# Minibinder interface on a pentapeptide repeat protein

The target is a pentapeptide repeat-containing protein from Enterobacteriaceae.

Target sequence: KVVYFINNVAAHNNTIEIPQTVNGGYDFSHLSLKGIVIKDEDLSNSNFAGCRLQNAIFQDCNMYKTNFYYAIMEKILFDDCILDDSNFAQIKMADGTLNACSAMHVQFYNAAMNRANIKNTFLDYSNFYMAYMAEVNLYKVIAPYVNLFKAD

Starting binder: MYSYTEEEDGEDGKKIYRFDYPDISVIGILEPNGKGKVTAKVKLGGKSATYTVEADNAKELKKKFWKLRKRALKLMFKDPDSEDFNFSPLED

In silico complex, binder last:
């Protein structure tokens, strides 16, 4: 299963070496992964910083402590994922979706999220400081202790 | 609040994975022989749902742990009086 996932990423980018992070995740930083579909994988501690992930789909994945810093993620779908303790700072995620996710303690600092859809999702303790959230659609969201200072 | 921990404290060589959230407990225990189980409990509106699943190895235990964690949280959006207030079976 991990082999299939790595091969799928390699096929997307032809001949790409995927190093591991110090915490056992995968370092996909700066790769173009547009439209990739990843299902049922343990991606905890992985690094997607600076990735091009437009239209990607992550479904039923463990993405605990993942890093998406500066990733370009318009129209991305996270469906049924654990995103806790992840870094979404400075992302571009316009028209993106979080559905049925646990996204507690996530940094959305200065994230561009206009028209994003967040539904059936836990956002406890997440930080949206200076996030751009115009026309965000919220449906069945639990979000105690979120920081919305200077956000939409 | 909530926590996620892995403990290996010398109690017979077990490893413990724990997620606690208000009215939710998900505990995975990995025995030294490599087998384990994960138990999830949710209480809502005077009702409770409980589910236990076994795992044949450490990799499966961790996977079942985070899957039950997710399902436990999703039950918090359900009506506790509905037929939906239960855990769906885990399938490989």
């Amino acid at each position: 299963k991990v082999v299939y996932f790595i091969n799928n990423v390699a096929a997307h980018n032809n001949t790409i070496e995927i190093p591991q992070t110090v915490n056992g995740g995968y370092d996909f930083s700066h790769l173009s992964l547009k439209g990739i579909v990843i299902k049922d994988e343990d991606l905890s501690n992985s690094n997607f910083a600076g990735c091009r992930l437009q239209n990607a789909i992550f479904q039923d994945c463990n993405m605990y402590k993942t890093n998406f810093y500066y990733a370009i993620m318009e129209k991305i779908l996270f469906d049924d994922c654990i995103l806790d303790d992840s870094n979404f700072a400075q992302i571009k995620m316009a028209d993106g979706t979080l559905n049925a996710c646990s996204a507690m303690h996530v940094q959305f600092y200065n994230a561009a999220m206009n028209r994003a859809n967040i539904k059936n999702t836990f956002l406890d303790y997440s930080n949206f400081y200076m996030a751009y959230m115009a026309e965000v659609n919220l449906y069945k969201v639990i979000a105690p202790y979120v920081n919305l200072f200077k956000a939409d | 609040m909530y926590s996620y921990t892995e403990e290996e404290d010398g109690e017979d060589g077990k490893k413990i994975y724990r997620f606690d959230y208000p009215d939710i407990s998900v505990i995975g225990i990995l025995e030294p022989n490599g087998k384990g189980k994960v138990t999830a409990k949710v209480k809502l509106g005077g009702k409770s749902a409980t589910y236990t699943v076994e795992a044949d190895n450490a990799k499966e235990l961790k996977k079942k742990f985070w899957k039950l964690r997710k399902r436990a949280l999703k039950l918090m959006f359900k009506d506790p009086d509905s037929e939906d207030f239960n855990f769906s079976p885990l399938e490989d």

All structures and outcomes here are computed predictions, untested by experiment.

## The binder helix and the target's aspartates

Trial 1 made K63->M and K74->E in the binder helix, where the lysines had formed salt bridges with target D40 and D80, respectively. With both substitutions, the binder was predicted to bind less avidly. M63 found no stable partner, and E74 put a negative charge beside D80, so lost attraction and added repulsion probably both contributed.

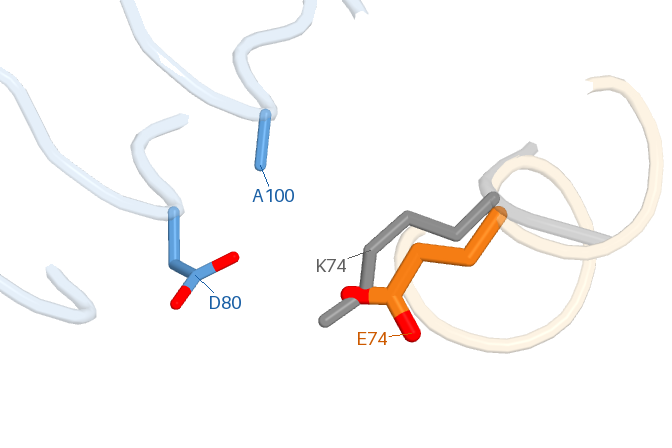
K74->E beside target D80 and A100, with the old side chain gray, the new one orange and target residues blue. These views use one predicted model apiece and draw its polar contacts as dashes; a bond that most other predictions lack is treated as absent in the text.

Trial 2 combined K62->G, K67->F and R69->K. K62 had paired with target D42, K67 with D40 and D60, and R69 with D84, also touching I82 and S102. Against the working design, still the starting binder, the variant lost heavily on predicted affinity. K69 kept only D84, G62 and F67 had no lasting contacts, and binder K63 released D40. Weaker charge pairing and a helix-loosening glycine were plausible, inseparable causes.

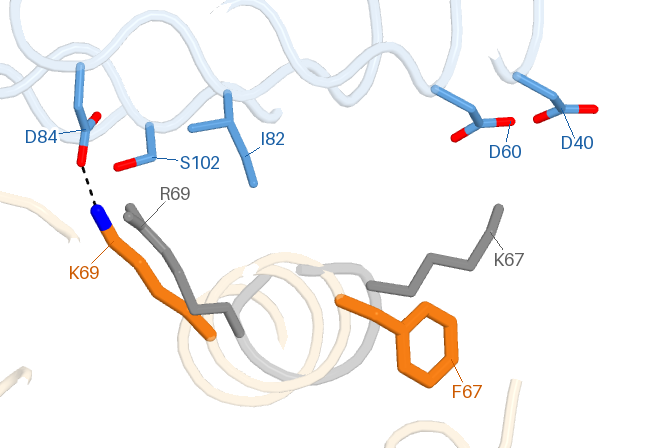
R69->K and K67->F near target D40, D60 and D84.

Trial 3 tried M1->Y, whose methionine had rested against target Y125 and Y145, and K62->S at the D42 salt bridge. The variant was predicted to bind about as tightly as the working design and was not kept. Y1 retained only Y145, and the salt bridges to D42 and D40 disappeared, suggesting that these were individually dispensable or somehow offset.

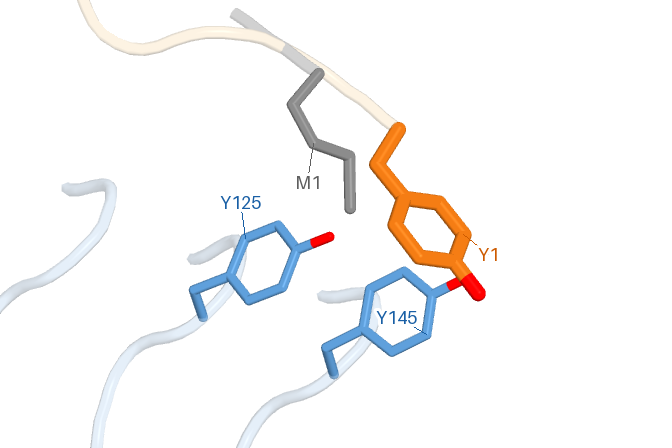
M1->Y near target Y125 and Y145.

Trial 4 made W66->I and K67->R. The tryptophan had covered target D60, C61, N62 and I82, and the lysine had bridged D40 and D60. The binder was expected to bind much as before, and neither substitution was kept. I66 touched only I82, and R67 settled on nothing. Nonpolar contact with I82 may have been what counted most at position 66.

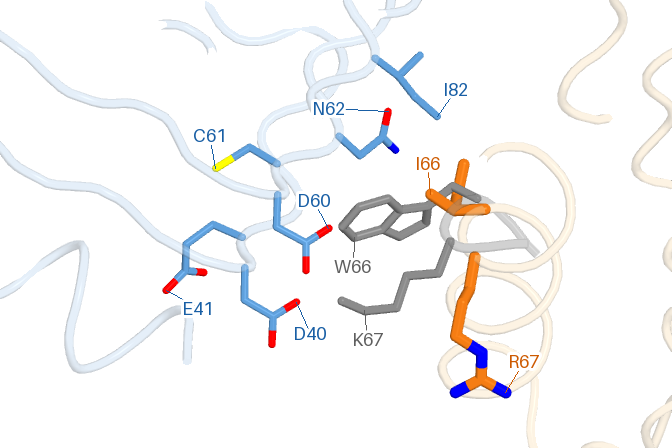
W66->I and K67->R near target D40, D60, N62 and I82.

## The N-terminal loop, the strands and the patch around target M104

Trial 5 paired Y2->N with R69->K. Y2 had lain against target M104 and hydrogen-bonded to H105, while R69 had engaged I82, D84 and S102. The variant won on predicted affinity and became the working design. N2 met M104 and Y125, K69 held I82 and D84, and binder F19 reached M104. That added nonpolar contact may have helped, though neither substitution could be credited alone.

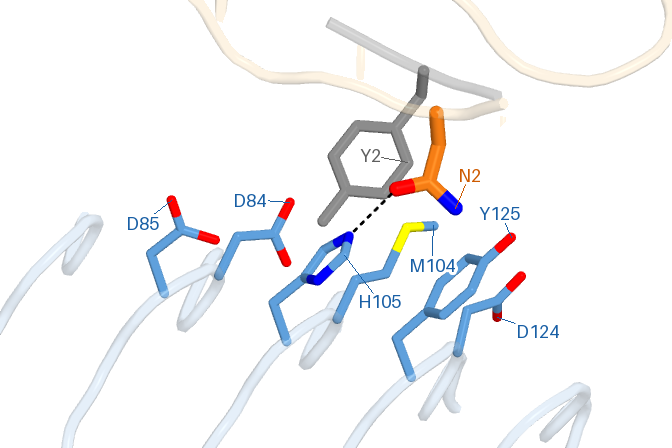
Y2->N near target M104, H105 and Y125.

Trial 6 made N2->Y, Y17->T and E83->P. N2 had touched target M104 and Y125; the others, in a strand and a loop, had no regular target contact. The variant was predicted to bind more tightly and became the working design. The restored tyrosine added D124, and binder K63 no longer lay near the like-charged target K1. T17 and P83 stayed off the interface, so any contribution was probably indirect, perhaps through loop stiffening by proline.

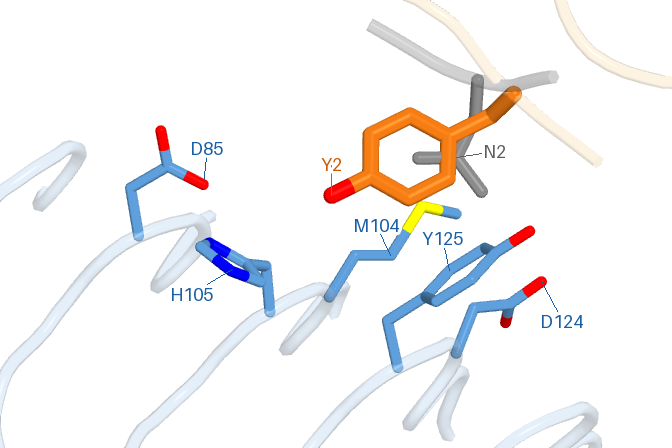
N2->Y near target M104, D124 and Y125.

Trial 7 changed the strands with Y4->F and Y21->D. Y4 had leaned on target Y64, and Y21 on M104 and F122, with a hydrogen bond to D124. With these changes, the binder was predicted to bind far less avidly. F4 kept Y64, but D21 made no stable contact. Replacing an aromatic ring with an acid near a nonpolar patch and D124 was the likelier cause.

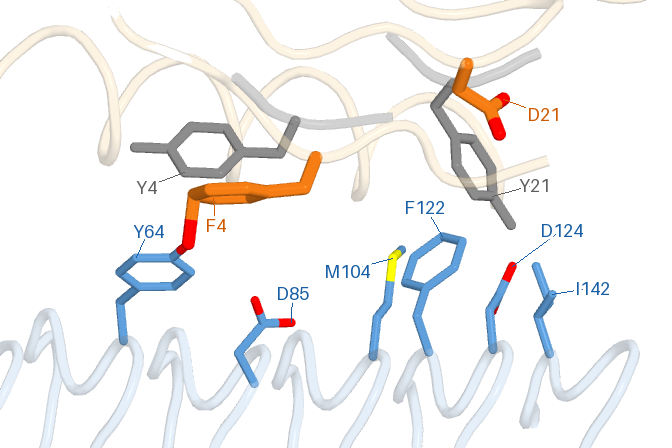
Y21->D and Y4->F near target Y64, M104, F122 and D124.

Trial 8 combined F19->Y, W66->F and L73->I. F19 had touched target M104, L73 both M104 and F122, and W66 the stretch from D60 to N62 plus I82. Predicted affinity fell far below that of the working design. The binder could not be placed reliably on the target, so contacts could not explain why such conservative substitutions cost so much.

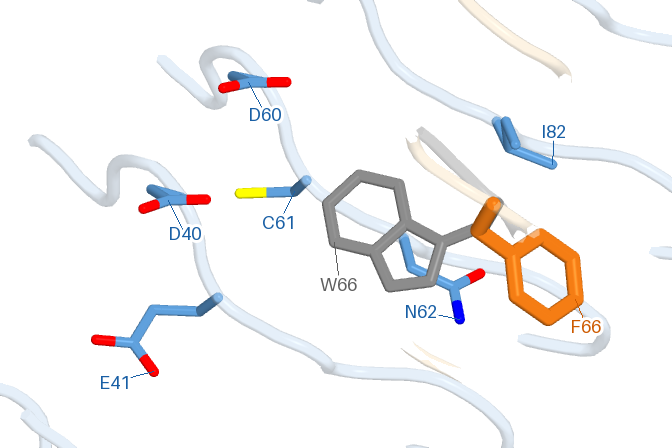
W66->F near target D60, N62 and I82.

Trial 9 made Y21->W and K62->I. Y21 had engaged target M104, F122 and D124, and K62 now bonded to S44 as well as D42. The variant was predicted to bind much less tightly. W21 kept F122 and D124 but traded M104 for I142, I62 was unpartnered, and binder Y2 and Y4 lost contacts. The larger ring may have displaced its neighbors.

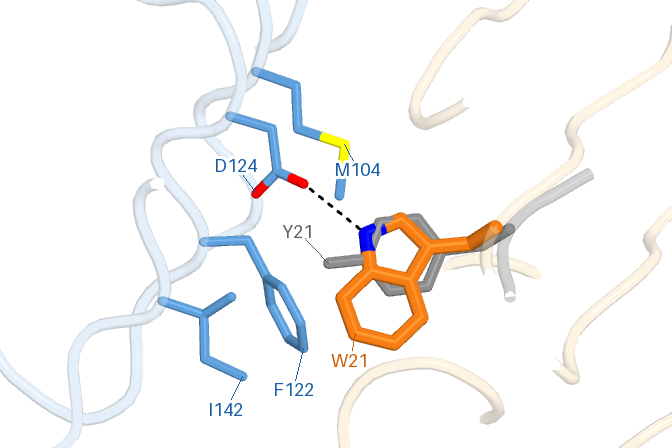
Y21->W near target M104, F122, D124 and I142.

## The helix along target D80, I82 and F122

Trial 10 tried E6->D, at a strand position grazing target Y64, and K74->R at the D80 salt bridge. With this pair, the binder was expected to bind less avidly. D6 had no partner, while R74 kept D80 and added A100. Binder F77 slipped off T121, but the contacts offered little explanation.

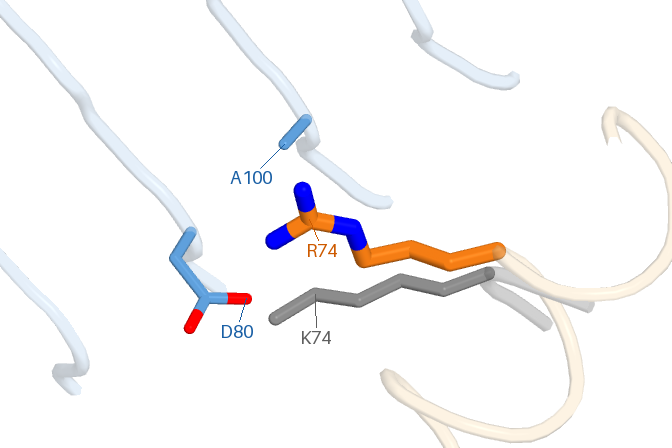
K74->R beside target D80 and A100.

Trial 11 made T17->Y, K69->I and M76->K. T17 had been clear of the target, K69 had engaged target I82 and D84, and M76 had touched F122. The variant lost to the working design on predicted affinity. Y17 remained clear, I69 kept only I82, and K76 still met F122. Losing the D84 salt bridge and putting a charge beside an aromatic ring may both have hurt.

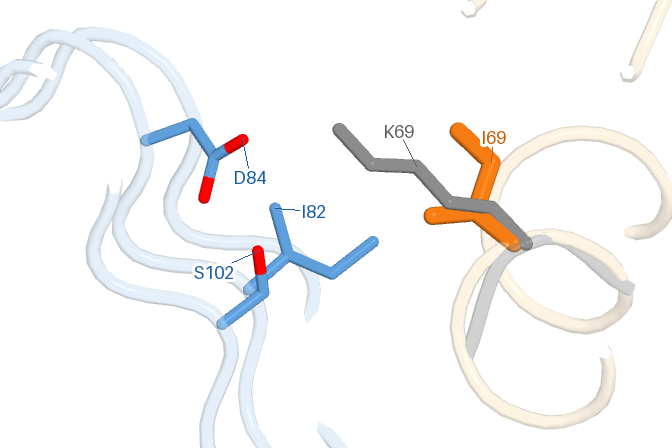
K69->I near target I82, D84 and S102.

Trial 12 combined Y2->L, E6->R and K70->F. Y2 had touched target M104, D124 and Y125, and E6 had brushed Y64. K70 had bridged D60 and D80, bonded to the D80 backbone and lain along I82. Predicted binding was far weaker. L2 made just a backbone hydrogen bond to H105, and R6 nothing lasting. F70 spread across D80, I82 and A100 to S102, but this packing probably could not replace the lysine's charge pairing.

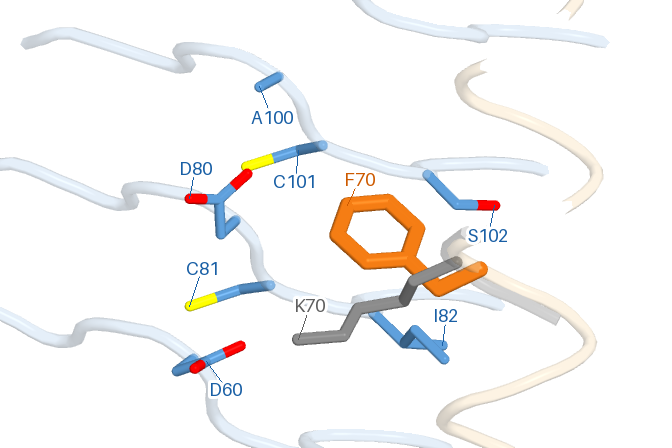
K70->F among target D60, D80, I82 and A100.

Trial 13 made K62->M and K74->Q, at lysines paired with target D42 and D80, respectively. So altered, the binder was predicted to bind far less avidly. M62 was unpartnered, and Q74 turned to A100 and the N120 backbone. The binder shifted, and although its R71 took over D80, its Y2 and Y4 lost contacts. The lysines may together have held the orientation.

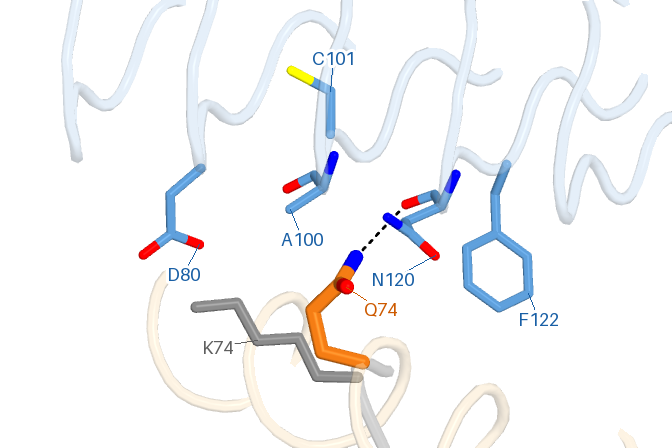
K74->Q near target D80, A100 and N120.

Trial 14 tried E6->R, K67->D and F77->Y. E6 had skimmed target Y64, K67 had bridged D40 and D60, and F77 had nestled among N120, T121, F122, K140 and I142. The variant lost badly on predicted affinity. R6 was unpartnered, and Y77 largely stayed put, adding hydrogen bonds to the target backbone. D67 faced D60, making repulsion a likely contributor.

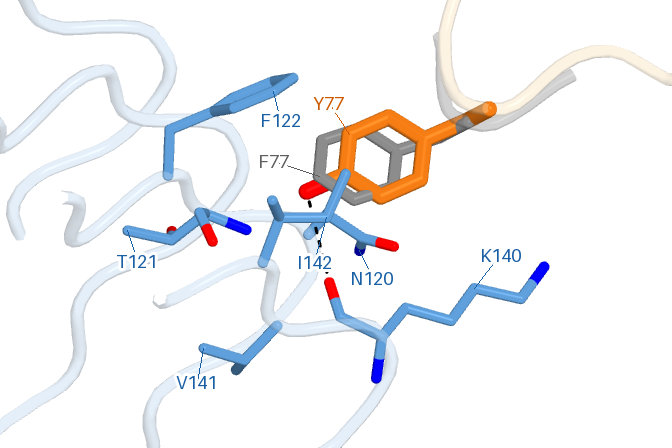
F77->Y among target T121, F122, K140 and I142.

Trial 15 paired Y4->I, at the contact with target Y64, and K67->M, at the bridges to D40 and D60. The variant was predicted to bind much less tightly. I4 moved to H105, M67 found no partner, and binder Y2 left M104. Since trial 4 had tolerated losing those bridges, the missing ring or the missing positive charge itself may have mattered more.

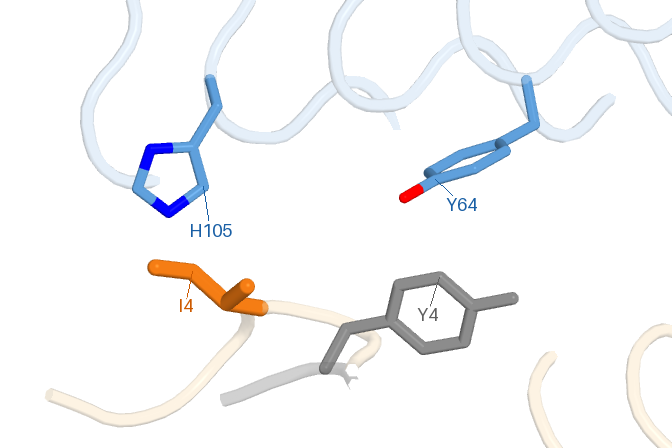
Y4->I near target Y64 and H105.

Trial 16 made L73->T and K74->S. The leucine had touched target M104 and F122, and the lysine had paired with D80. With the two substitutions, the binder was predicted to bind less avidly. T73 kept only F122, which S74 merely grazed. The shorter side chains apparently reached neither the methionine nor the acid.

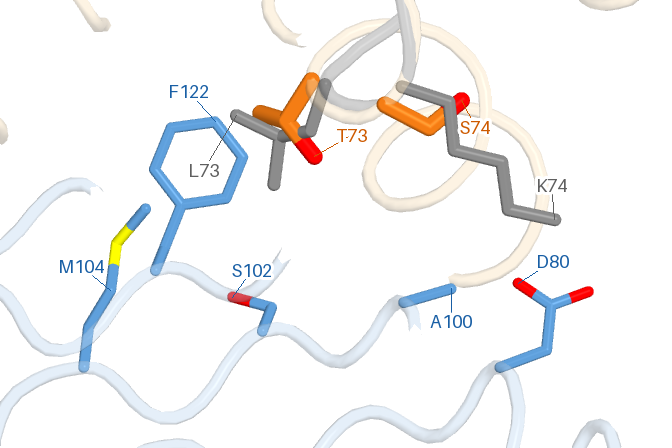
L73->T and K74->S near target D80, M104 and F122.

Trial 17 combined K59->E, W66->N and K70->R. K59 had had no regular target contact, W66 had covered target D60 to N62 and I82, and K70 had bridged D60 and D80. The variant lost heavily on predicted affinity. R70 preserved the bridges, E59 stayed unpartnered, and N66 touched only I82. Isoleucine had been tolerated with that same contact, so asparagine's polarity was one suspect, as was added negative charge facing an acidic target.

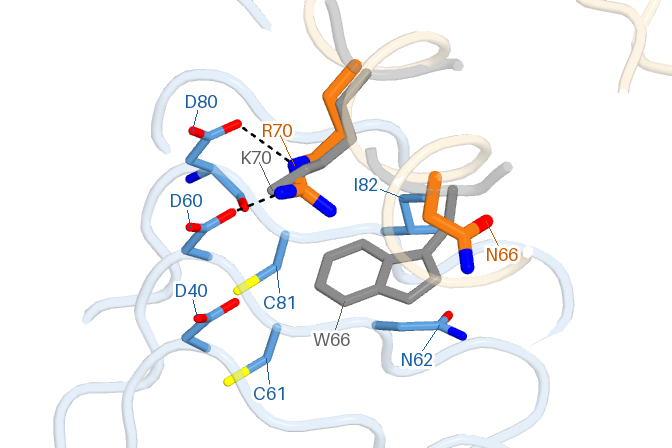
K70->R and W66->N near target D60, D80 and I82.

Trial 18 made K62->P and F77->W. K62 had bonded to target D42 and S44, and F77 had sat among N120, T121, F122, K140 and I142. The variant was predicted to bind far less tightly. W77 kept those neighbors and added V141, while P62 contacted nothing consistently. Proline may have distorted the helix, though crowding by tryptophan could not be excluded.

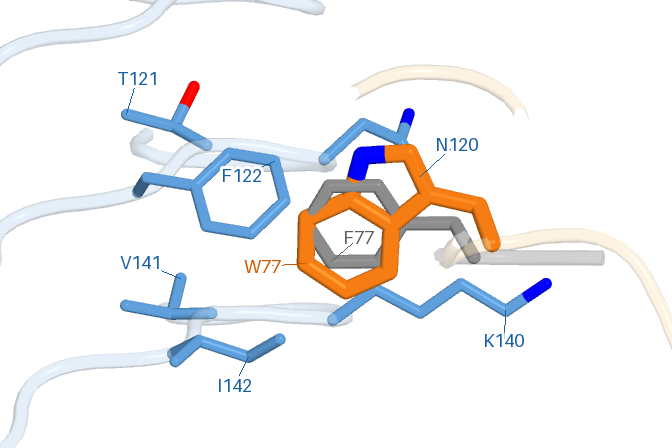
F77->W among target F122, K140, V141 and I142.

## What the target wants from a binder

The best design came from trial 6. It carried Y17->T, R69->K and E83->P, and was predicted to bind far better than the starting binder, with a confidently modelled interface.

Final binder: MYSYTEEEDGEDGKKITRFDYPDISVIGILEPNGKGKVTAKVKLGGKSATYTVEADNAKELKKKFWKLKKRALKLMFKDPDSPDFNFSPLED

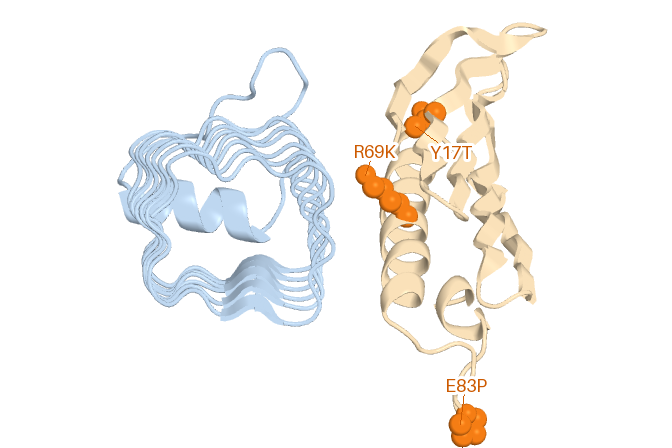
The final complex, with the target pale blue, the binder pale orange and side chains that differ from the start as orange spheres.

The predictions favored a positively charged helix face along the target's aspartates: binder K70 between D60 and D80, K74 at D80, and K69 at D84. Binder K62, K63 and K67 extended this face to D42 and D40, though their salt bridges were sometimes dispensable.

They also favored nonpolar cover for target M104 and F122 from binder F19, Y21, L73 and M76, with Y21 hydrogen-bonding to D124 and F77 lodged beside I142. Position 66 suited tryptophan or isoleucine over target I82, and position 4 an aromatic ring at Y64. Position 2 accepted tyrosine or asparagine.

The predictions argued against acids at binder positions 21, 67 and 74, glycine or proline at 62, and larger rings at 21 or 77. Every trial changed more than one residue, so these preferences remained inferences.